# Fitting a helical minibinder to Imm6

The target is the immunity protein Imm6 from Thermoactinomyces. Its largely helical binding site combines a hydrophobic surface with an acidic stretch and an arginine.

Target sequence: MKWYKKVKMDAKAAYYLALSEKILNNLTPYNDWYQIVKETMDLCWMWVEEKKVSGCDLYMEVDDEDEGLFVIGIIETDPFQGDLQAESAFWCVFDAVCYTIWSGFKFDKMENELPQPIESINDEMIDHRFMEEIRKVNGYQEEWAERLKEYLLKNYPPDSDKKIQREELLNLIA

The binder has 63 residues and meets the site with an N-terminal loop and two helices.

Starting design: GLEDMSLSLLYAVKIASEHFIEKVQGKIAASSDGEERARNRRKLKFFSKVLNATEYEIAKKLQ

This is the structural model for those sequences.
Amino acid sequence: MKWYKKVKMDAKAAYYLALSEKILNNLTPYNDWYQIVKETMDLCWMWVEEKKVSGCDLYMEVDDEDEGLFVIGIIETDPFQGDLQAESAFWCVFDAVCYTIWSGFKFDKMENELPQPIESINDEMIDHRFMEEIRKVNGYQEEWAERLKEYLLKNYPPDSDKKIQREELLNLIA
Amino acid sequence: GLEDMSLSLLYAVKIASEHFIEKVQGKIAASSDGEERARNRRKLKFFSKVLNATEYEIAKKLQ
Repeated sequence: MKWYKKVKMDAKAAYYLALSEKILNNLTPYNDWYQIVKETMDLCWMWVEEKKVSGCDLYMEVDDEDEGLFVIGIIETDPFQGDLQAESAFWCVFDAVCYTIWSGFKFDKMENELPQPIESINDEMIDHRFMEEIRKVNGYQEEWAERLKEYLLKNYPPDSDKKIQREELLNLIA
Repeated sequence: GLEDMSLSLLYAVKIASEHFIEKVQGKIAASSDGEERARNRRKLKFFSKVLNATEYEIAKKLQ
């Protein structure tokens, strides 16, 4: 059985967010986009850690046709100027954020209210797409994912009531 | 760019583009301000170009 069937949903969101943070430096040359990405990820962590924002709140943040995360990767002027490392890093963040929003809707029992752009999200699809992209990023270490999965399988099974923390995961892959 | 994306990501871009086209069309229909309508018409053209390019890349990968 796949690992993501044995770990609680918000801990899986934290897994993708933590891995994204490890490769986020690829976006620093693109400062305006980098700031938007950081702000969006910070909001995702607010959901993961304390549920201080809802899945709907997160969706409203990314659903901005001028500055939303959903637009960054498709701007005609090529926001990353052909930098495939930055592109892959961005798509990892995109997948982590989408999974977090999708999880937020499920947590609130609002599955019937899923916005069209995220209706098709599921565990298997996100894990496949995220892992395919992060493996293209120079400096990514497969051991990071292995350590996080081992830890989450032990400490955050689906029936756990533990509250996962950002620093808890980042320290494991420091 | 679009040429480097997997089929799964291309579908994500297609769905997002279709969503923003619909959203911007609604804003044009609801607005009486000429400058706002012009801005949204430019956005509509932009997202339509993205959708067309995305569908072209999808078609290439399906052959």

All structures and binding outcomes here are computed predictions, with nothing measured at the bench. Each mutant is compared with the parent, the best design up to that point. Swapped residues always belong to the binder, and the partners they contact belong to the target.

## Helix 1 and the N-terminal loop

The first mutant is A12→S + S17→T. A12 only grazes the target's F94 and R129, and S17 grazes I74. The predicted effect on binding is positive, and both swaps are carried forward. S12 now hydrogen-bonds to R129, while T17 remains at the fringe of I74. A small hydroxyl reaching the arginine is a plausible explanation, though either swap could contribute.

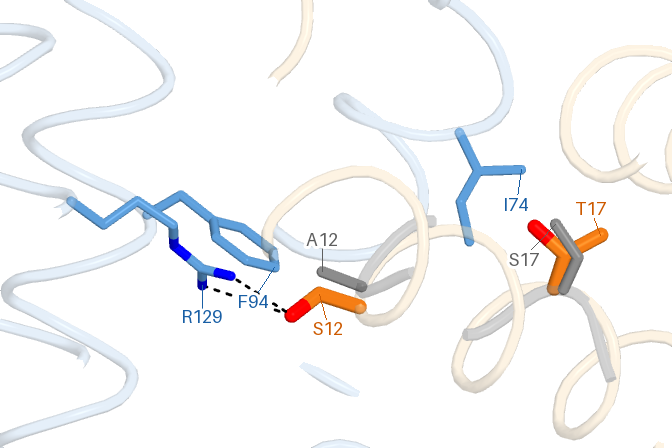
A12→S + S17→T near target I74, F94 and R129, with old side chains in gray, new ones in orange and target residues in blue. Throughout, dashed lines are the polar contacts of just the one model drawn; the text goes by what most predictions agree on, which may be fewer bonds.

Next is L2→P + M5→V + H19→N. L2 has no steady partner, M5 rests on the target's W91, and H19 lies against D63 and P117, hydrogen-bonding to the aspartate. Modelled binding moves sharply downward, and the parent stays. The mutant cannot be placed reliably on the target, so there are no new contacts to interpret. Shortening two interface side chains may be responsible.

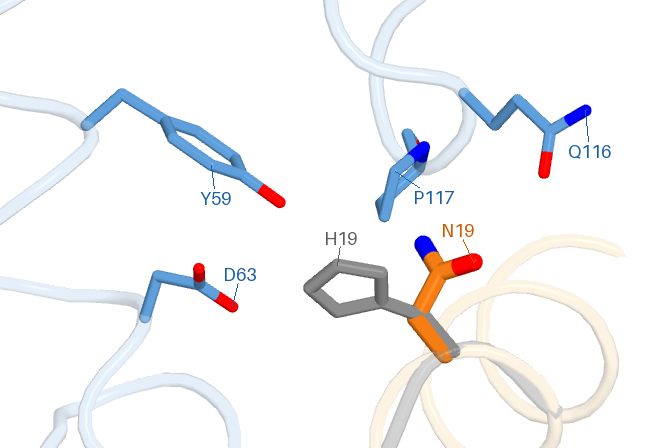
H19→N laid onto the parent's pose, beside target Y59, D63, Q116 and P117.

In T17→S + F20→L, the threonine only brushes I74, whereas F20 spreads across the target's D63, D64, E65, F70 and I74. Predicted affinity stands below the parent's, so neither swap is kept. L20 retains only E65, and binder L9 loses contact with F94. Probably the smaller leucine leaves surface uncovered in this setting, although S17 may share the cost.

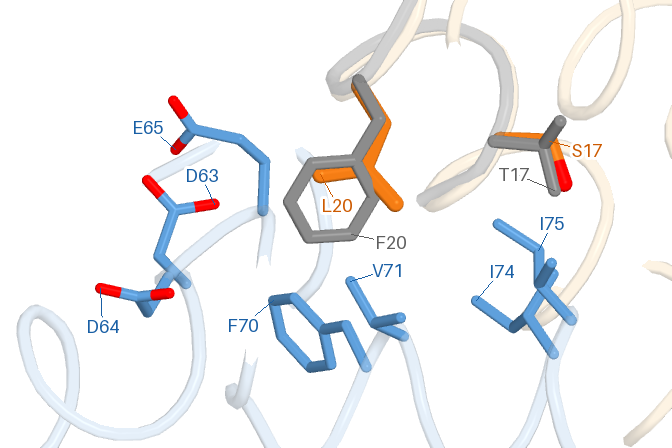
T17→S + F20→L with target D63, D64, E65, F70 and I74.

D4→H + A16→F + F20→L puts that leucine in different company. D4 sits near the like-charged E87, A16 scarcely reaches I74 and P117, and F20 has the broad footprint just described. Together the swaps enhance predicted affinity, and this mutant becomes the parent.

F16 nestles among the target's Y59, V62, F70, F94, P117 and I118. L20 meets E65 and F70, and H4 rests on L84. My reading is that the new ring fills a hydrophobic pocket that alanine leaves vacant, making a smaller residue at 20 acceptable. Relief of the repulsion from E87 may also help, and the contributions cannot be separated.

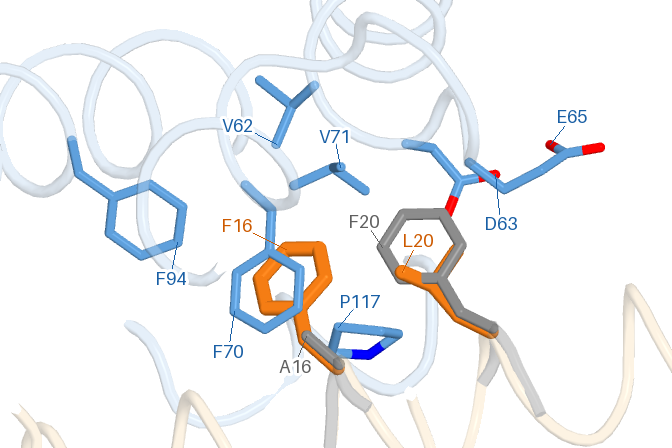
A16→F + F20→L among target V62, D63, E65, F70, F94 and P117.

## The flanks and their charged partners

L9→F + K27→Q alters both ends of helix 1, where L9 lies on the target's W91 and R129 and K27 forms a salt bridge with E65. The computed effect on binding is neutral, and the parent is retained. F9 extends to D95 and E133 as well, and Q27 hydrogen-bonds to E65. Aromatic surface laid against carboxylates may simply be worth little.

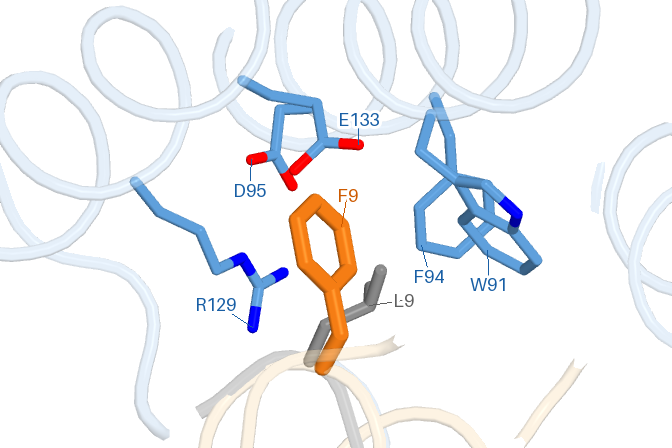
L9→F beside target W91, F94, D95, R129 and E133.

I15→A + K43→I trims a side chain lying on Q116 and P117 and removes the lysine paired with D66. Predicted binding moves neither up nor down, leaving the parent in place. A15 still touches P117, and I43 skims D66. The binder's R39 takes over the salt bridge to D66, which may cushion the loss.

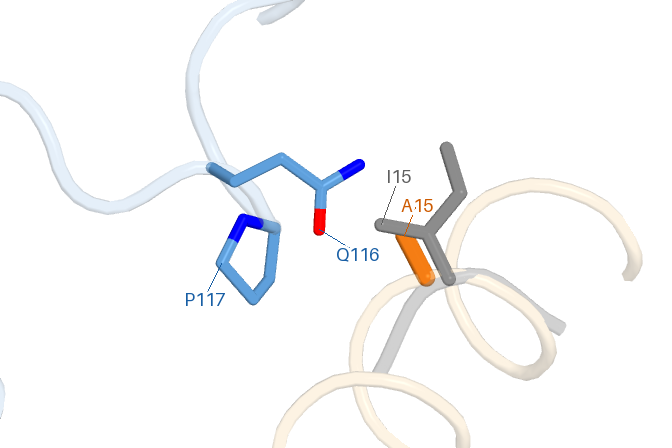
I15→A against target Q116 and P117.

With S8→A + K49→Q, the starting contacts are polar: S8 hydrogen-bonds to the target's R129 through side chain and backbone, and K49 pairs with E76. Expected affinity stands below the parent's, and the mutant is dropped. A8 keeps only the backbone bond, and Q49 has no steady partner. Either the missing hydroxyl or the missing charge could account for the decline.

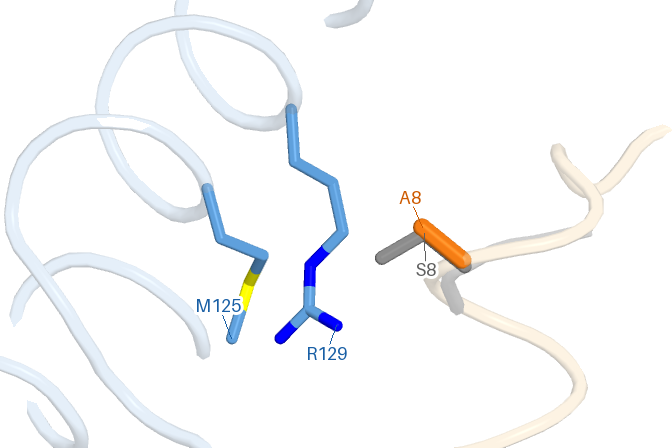
S8→A near target M125 and R129.

S8→D + S12→D replaces the serines hydrogen-bonded to R129 with acids. The pair reduces predicted affinity and is not kept. Each aspartate does form a salt bridge with the arginine, so the contacts alone do not explain the result. Possibly it costs more to strip water from neighboring carboxylates, and hold them close together, than the bridges repay.

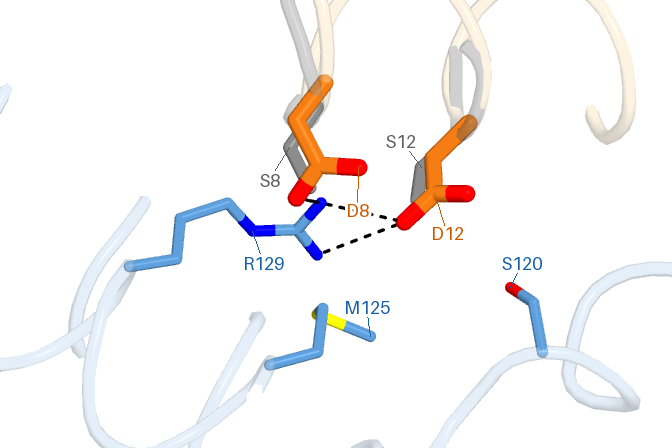
S8→D + S12→D near target S120, M125 and R129.

## Helix 2 and the adjoining face of helix 1

In E22→Q + K49→D, E22 has no steady target contact and K49 is the partner of E76. The modelled effect on binding is neutral, so the parent stands. Neither new residue engages the target, and binder F16 loses touch with I118. The E76 bridge looks dispensable, as exposed salt bridges often are. That points indirectly to the hydroxyl as the costlier loss in S8→A + K49→Q.

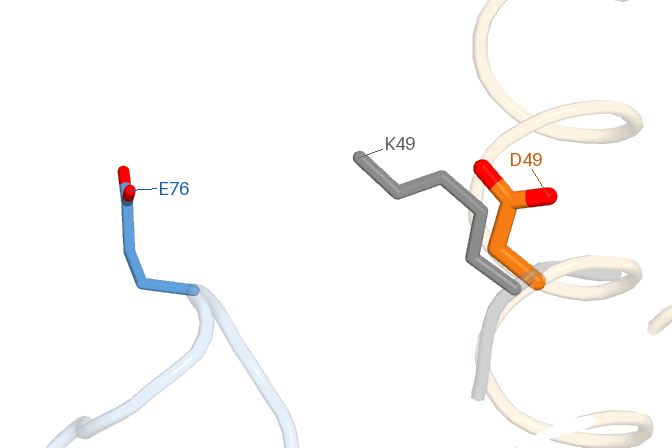
K49→D beside target E76.

K43→E + F47→Y reverses the charge facing D66 and adds a hydroxyl to the ring that sits on E65, V71 and I74. Predicted binding moves downward, and both swaps are discarded. E43 now lies close to a like charge, and Y47 holds only I74. Repulsion and a poorly seated ring could each contribute.

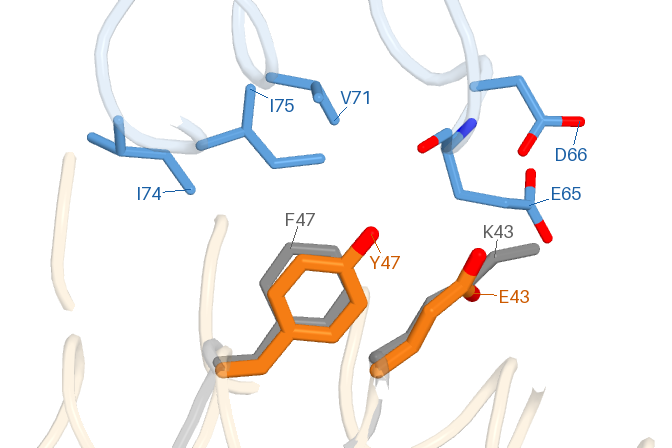
K43→E + F47→Y with target E65, D66, V71, I74 and I75.

M5→D + I15→Y + T17→M involves the methionine on the target's W91, the isoleucine on Q116 and P117, and the threonine that brushes F70 and I74. Computed affinity stands far below that of the parent, which stays. Y15 keeps the same partners and M17 settles against I74, but D5 leaves the target, and binder H4 comes off L84. I suspect that replacing a greasy side chain with an acid releases the N-terminal loop, though the added bulk on helix 1 could also matter.

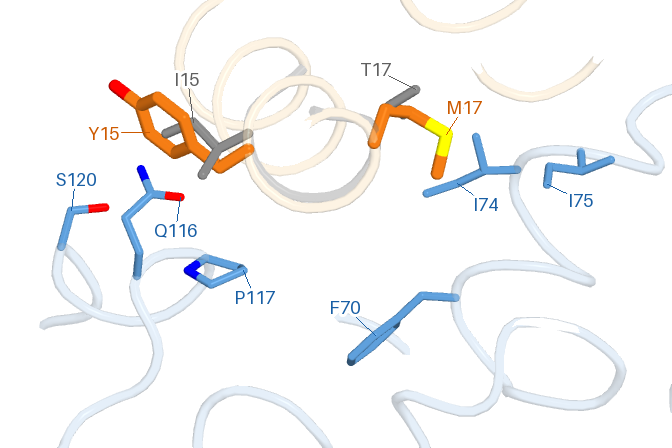
I15→Y + T17→M with target F70, I74, Q116 and P117.

For Y11→R + S12→A + T17→N, Y11 starts with no steady partner, S12 bonds to R129, and T17 lightly touches F70 and I74. The combination reduces predicted affinity and is set aside. R11 finds no partner either, A12 gives up the hydrogen bond, and N17 merely grazes I74. Binder F16 also loses Y59. The missing bond or the shifted packing may contribute, but neither is isolated.

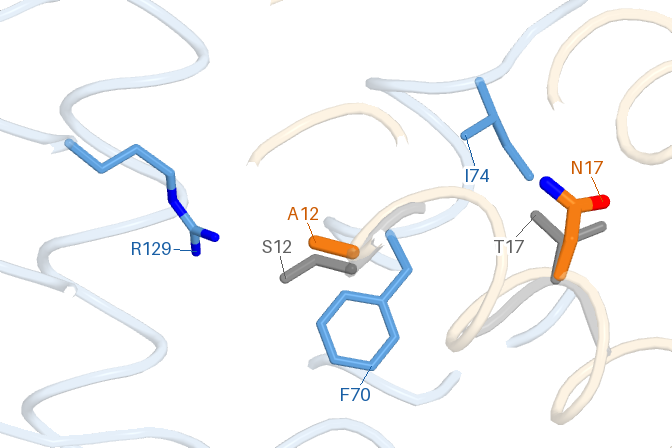
S12→A + T17→N near target F70, I74 and R129.

S12→D + F47→K changes the serine bonded to R129 and the ring lying on E65, V71 and I74. The predicted effect on binding is strongly negative, and the parent is unchanged. D12 again forms a salt bridge with R129, while K47 hardly reaches E65, and binder F16 slips from Y59 and V62. Even beside an acidic patch, lysine seems a poor replacement for aromatic packing, and the acid at 12 may add to the penalty.

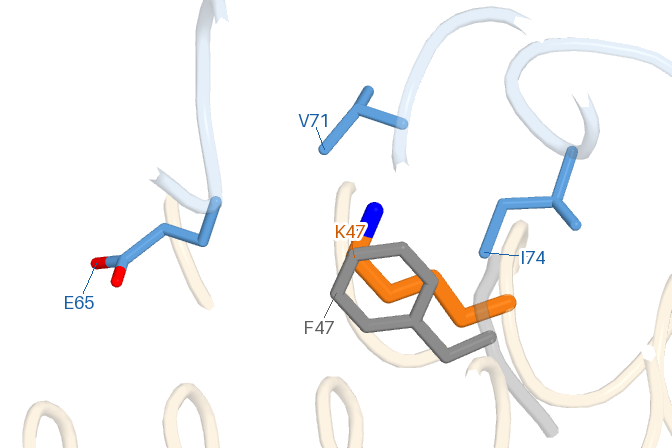
F47→K beside target E65, V71 and I74.

## The hydrophobic pocket and its rim

In G1→H + H4→K + F16→N, G1 bonds through its backbone to E87, H4 rests on L84, and F16 occupies the target's hydrophobic pocket. Modelled binding moves steeply downward, so nothing is carried forward. H1 contacts G82, L84 and E87, and K4 keeps L84, but N16 retains only F70. Since the loop remains engaged, the likeliest cause is a small polar amide leaving the pocket mostly empty.

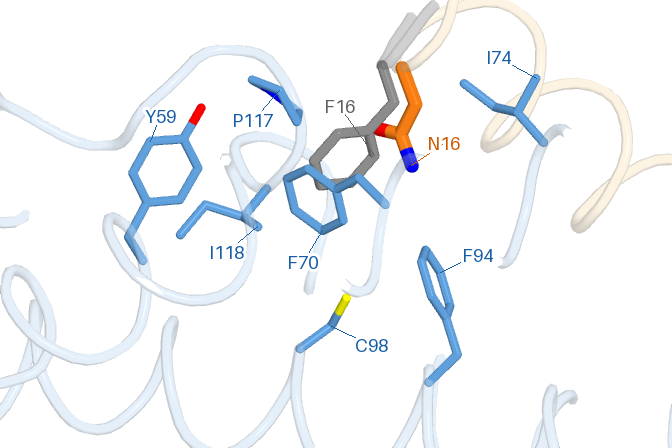
F16→N among target Y59, F70, F94, P117 and I118.

T17→W + L20→R + K27→R enlarges three residues: T17 at the edge of F70 and I74, L20 on E65 and F70, and K27 paired with E65. Predicted affinity stands far below the parent's, and the mutant is dropped. R20 forms a salt bridge with D63 but leaves F70, R27 keeps E65, and W17 gains no firm packing. Binder K23 also loses its hydrogen bond to the D63 backbone. The arginine at 20 may sacrifice hydrophobic contact while crowding that lysine, and the tryptophan may be hard to accommodate.

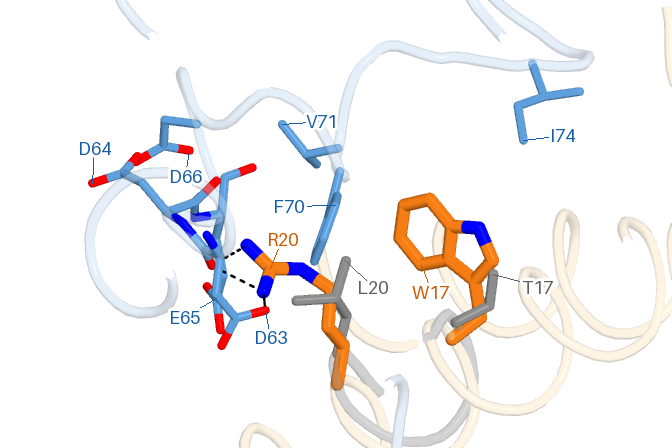
T17→W + L20→R with target D63, E65, F70 and I74.

S6→T + E35→D changes a loop serine that skims R129 and E132, along with a helix 2 glutamate that has no steady target contact. The pair is neutral with respect to predicted affinity, and the parent remains. T6 skims the same residues and D35 stays unengaged, as one might expect of conservative swaps at the periphery.

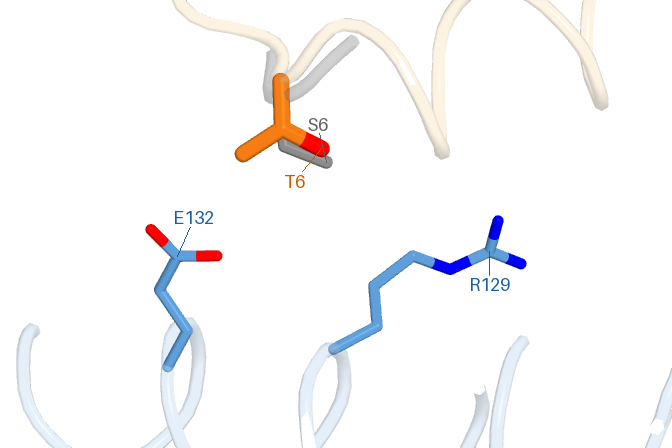
S6→T near target R129 and E132.

S12→A + F16→W removes the hydroxyl bonded to R129 and enlarges the ring in the pocket. The computed effect on binding is neutral, so the parent is kept. W16 adds the target's D63 and C98 while giving up I118, and neither A12 nor binder S8 hydrogen-bonds to R129. The pocket appears to accept tryptophan. Its packing may offset the lost bonds, or those bonds may matter less in this setting.

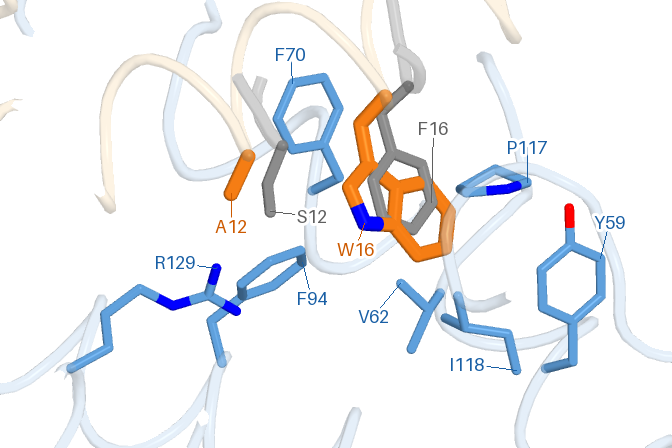
S12→A + F16→W with target Y59, V62, F70, F94, P117, I118 and R129.

## Around the target's R129 and D66

S12→H + K43→I replaces the serine bonded to R129 and the lysine paired with D66. Predicted binding moves downward, and the swaps are not retained. H12 keeps a hydrogen bond to R129, adds one to the P117 backbone and rests on F94, while I43 only brushes E65 and D66. These contacts offer no clear explanation. Histidine may fit with some strain, or losing K43 may cost more here, where binder R39 does not step in.

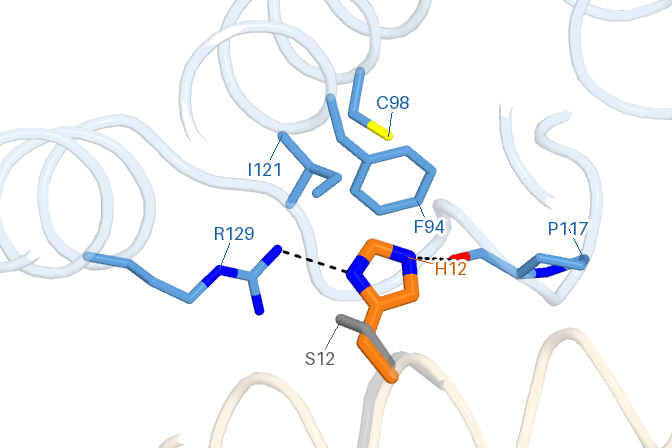
S12→H among target F94, C98, P117, I121 and R129.

S8→E + S12→E + K43→F exchanges the serines bonded to R129 for glutamates, and the partner of D66 for a ring. Expected affinity stands far below that of the parent, which is retained. No dependable bound arrangement emerges, so any explanation is tentative. The result agrees with the aspartate mutants in suggesting that acids suit these positions poorly, though F43 may contribute.

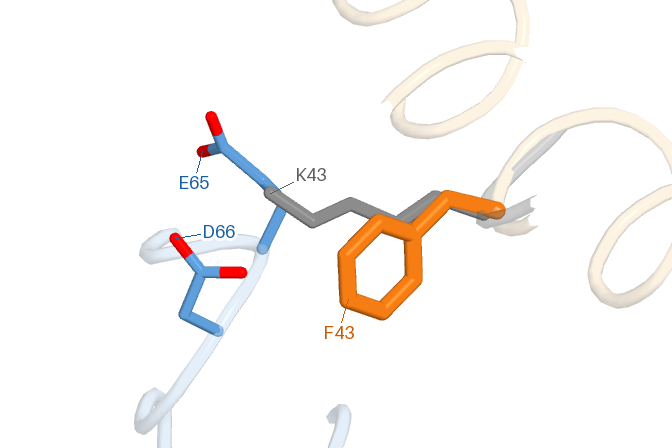
K43→F laid onto the parent's pose, beside target E65 and D66.

## What Imm6 wants from a binder

The best design is the parent established by the fourth mutant, carrying D4→H + A12→S + A16→F + S17→T + F20→L. Its predicted binding is far better than that of the starting design, and its interface is modelled with confidence.

Final design: GLEHMSLSLLYSVKIFTEHLIEKVQGKIAASSDGEERARNRRKLKFFSKVLNATEYEIAKKLQ

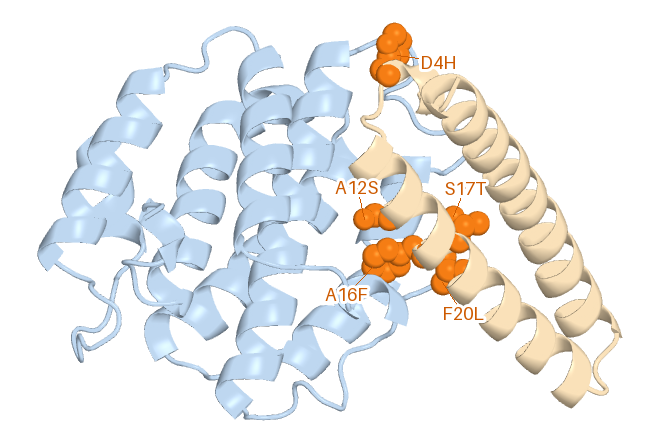
The final complex, with the target in pale blue, the binder in pale orange and side chains that differ from the start as orange spheres.

The predictions favor a large aromatic at binder position 16, phenylalanine or possibly tryptophan, in the pocket lined by the target's Y59, V62, F70, F94 and P117. Around it they favor hydrophobic packing, with M5 on the target's W91, L20 on F70, and F47 on V71 and I74. Leucine at 20 is supported only alongside a ring at 16. Binder F46 and V50 also cover I74, but are never varied.

At the polar edges, the favored arrangement has small, neutral hydrogen-bonding residues at binder positions 8 and 12, facing R129. Binder H19, K23, K27 and K43 meet the target's acidic D63, E65 and D66. Positions 6, 9, 15, 22, 27, 35 and 49 each accept at least one alternative with little change in predicted binding, as does 43 when binder R39 covers for it.

The predictions disfavor designs with acids at binder positions 5, 8, 12 or 43, a small polar residue at 16, or a positive charge replacing the hydrophobe at 20 or 47. Because the swaps come in groups, each preference is an inference. The recurring pattern is that a new salt bridge does not by itself improve predicted binding, while the favored designs keep the pocket filled and the surrounding hydrophobic surface covered.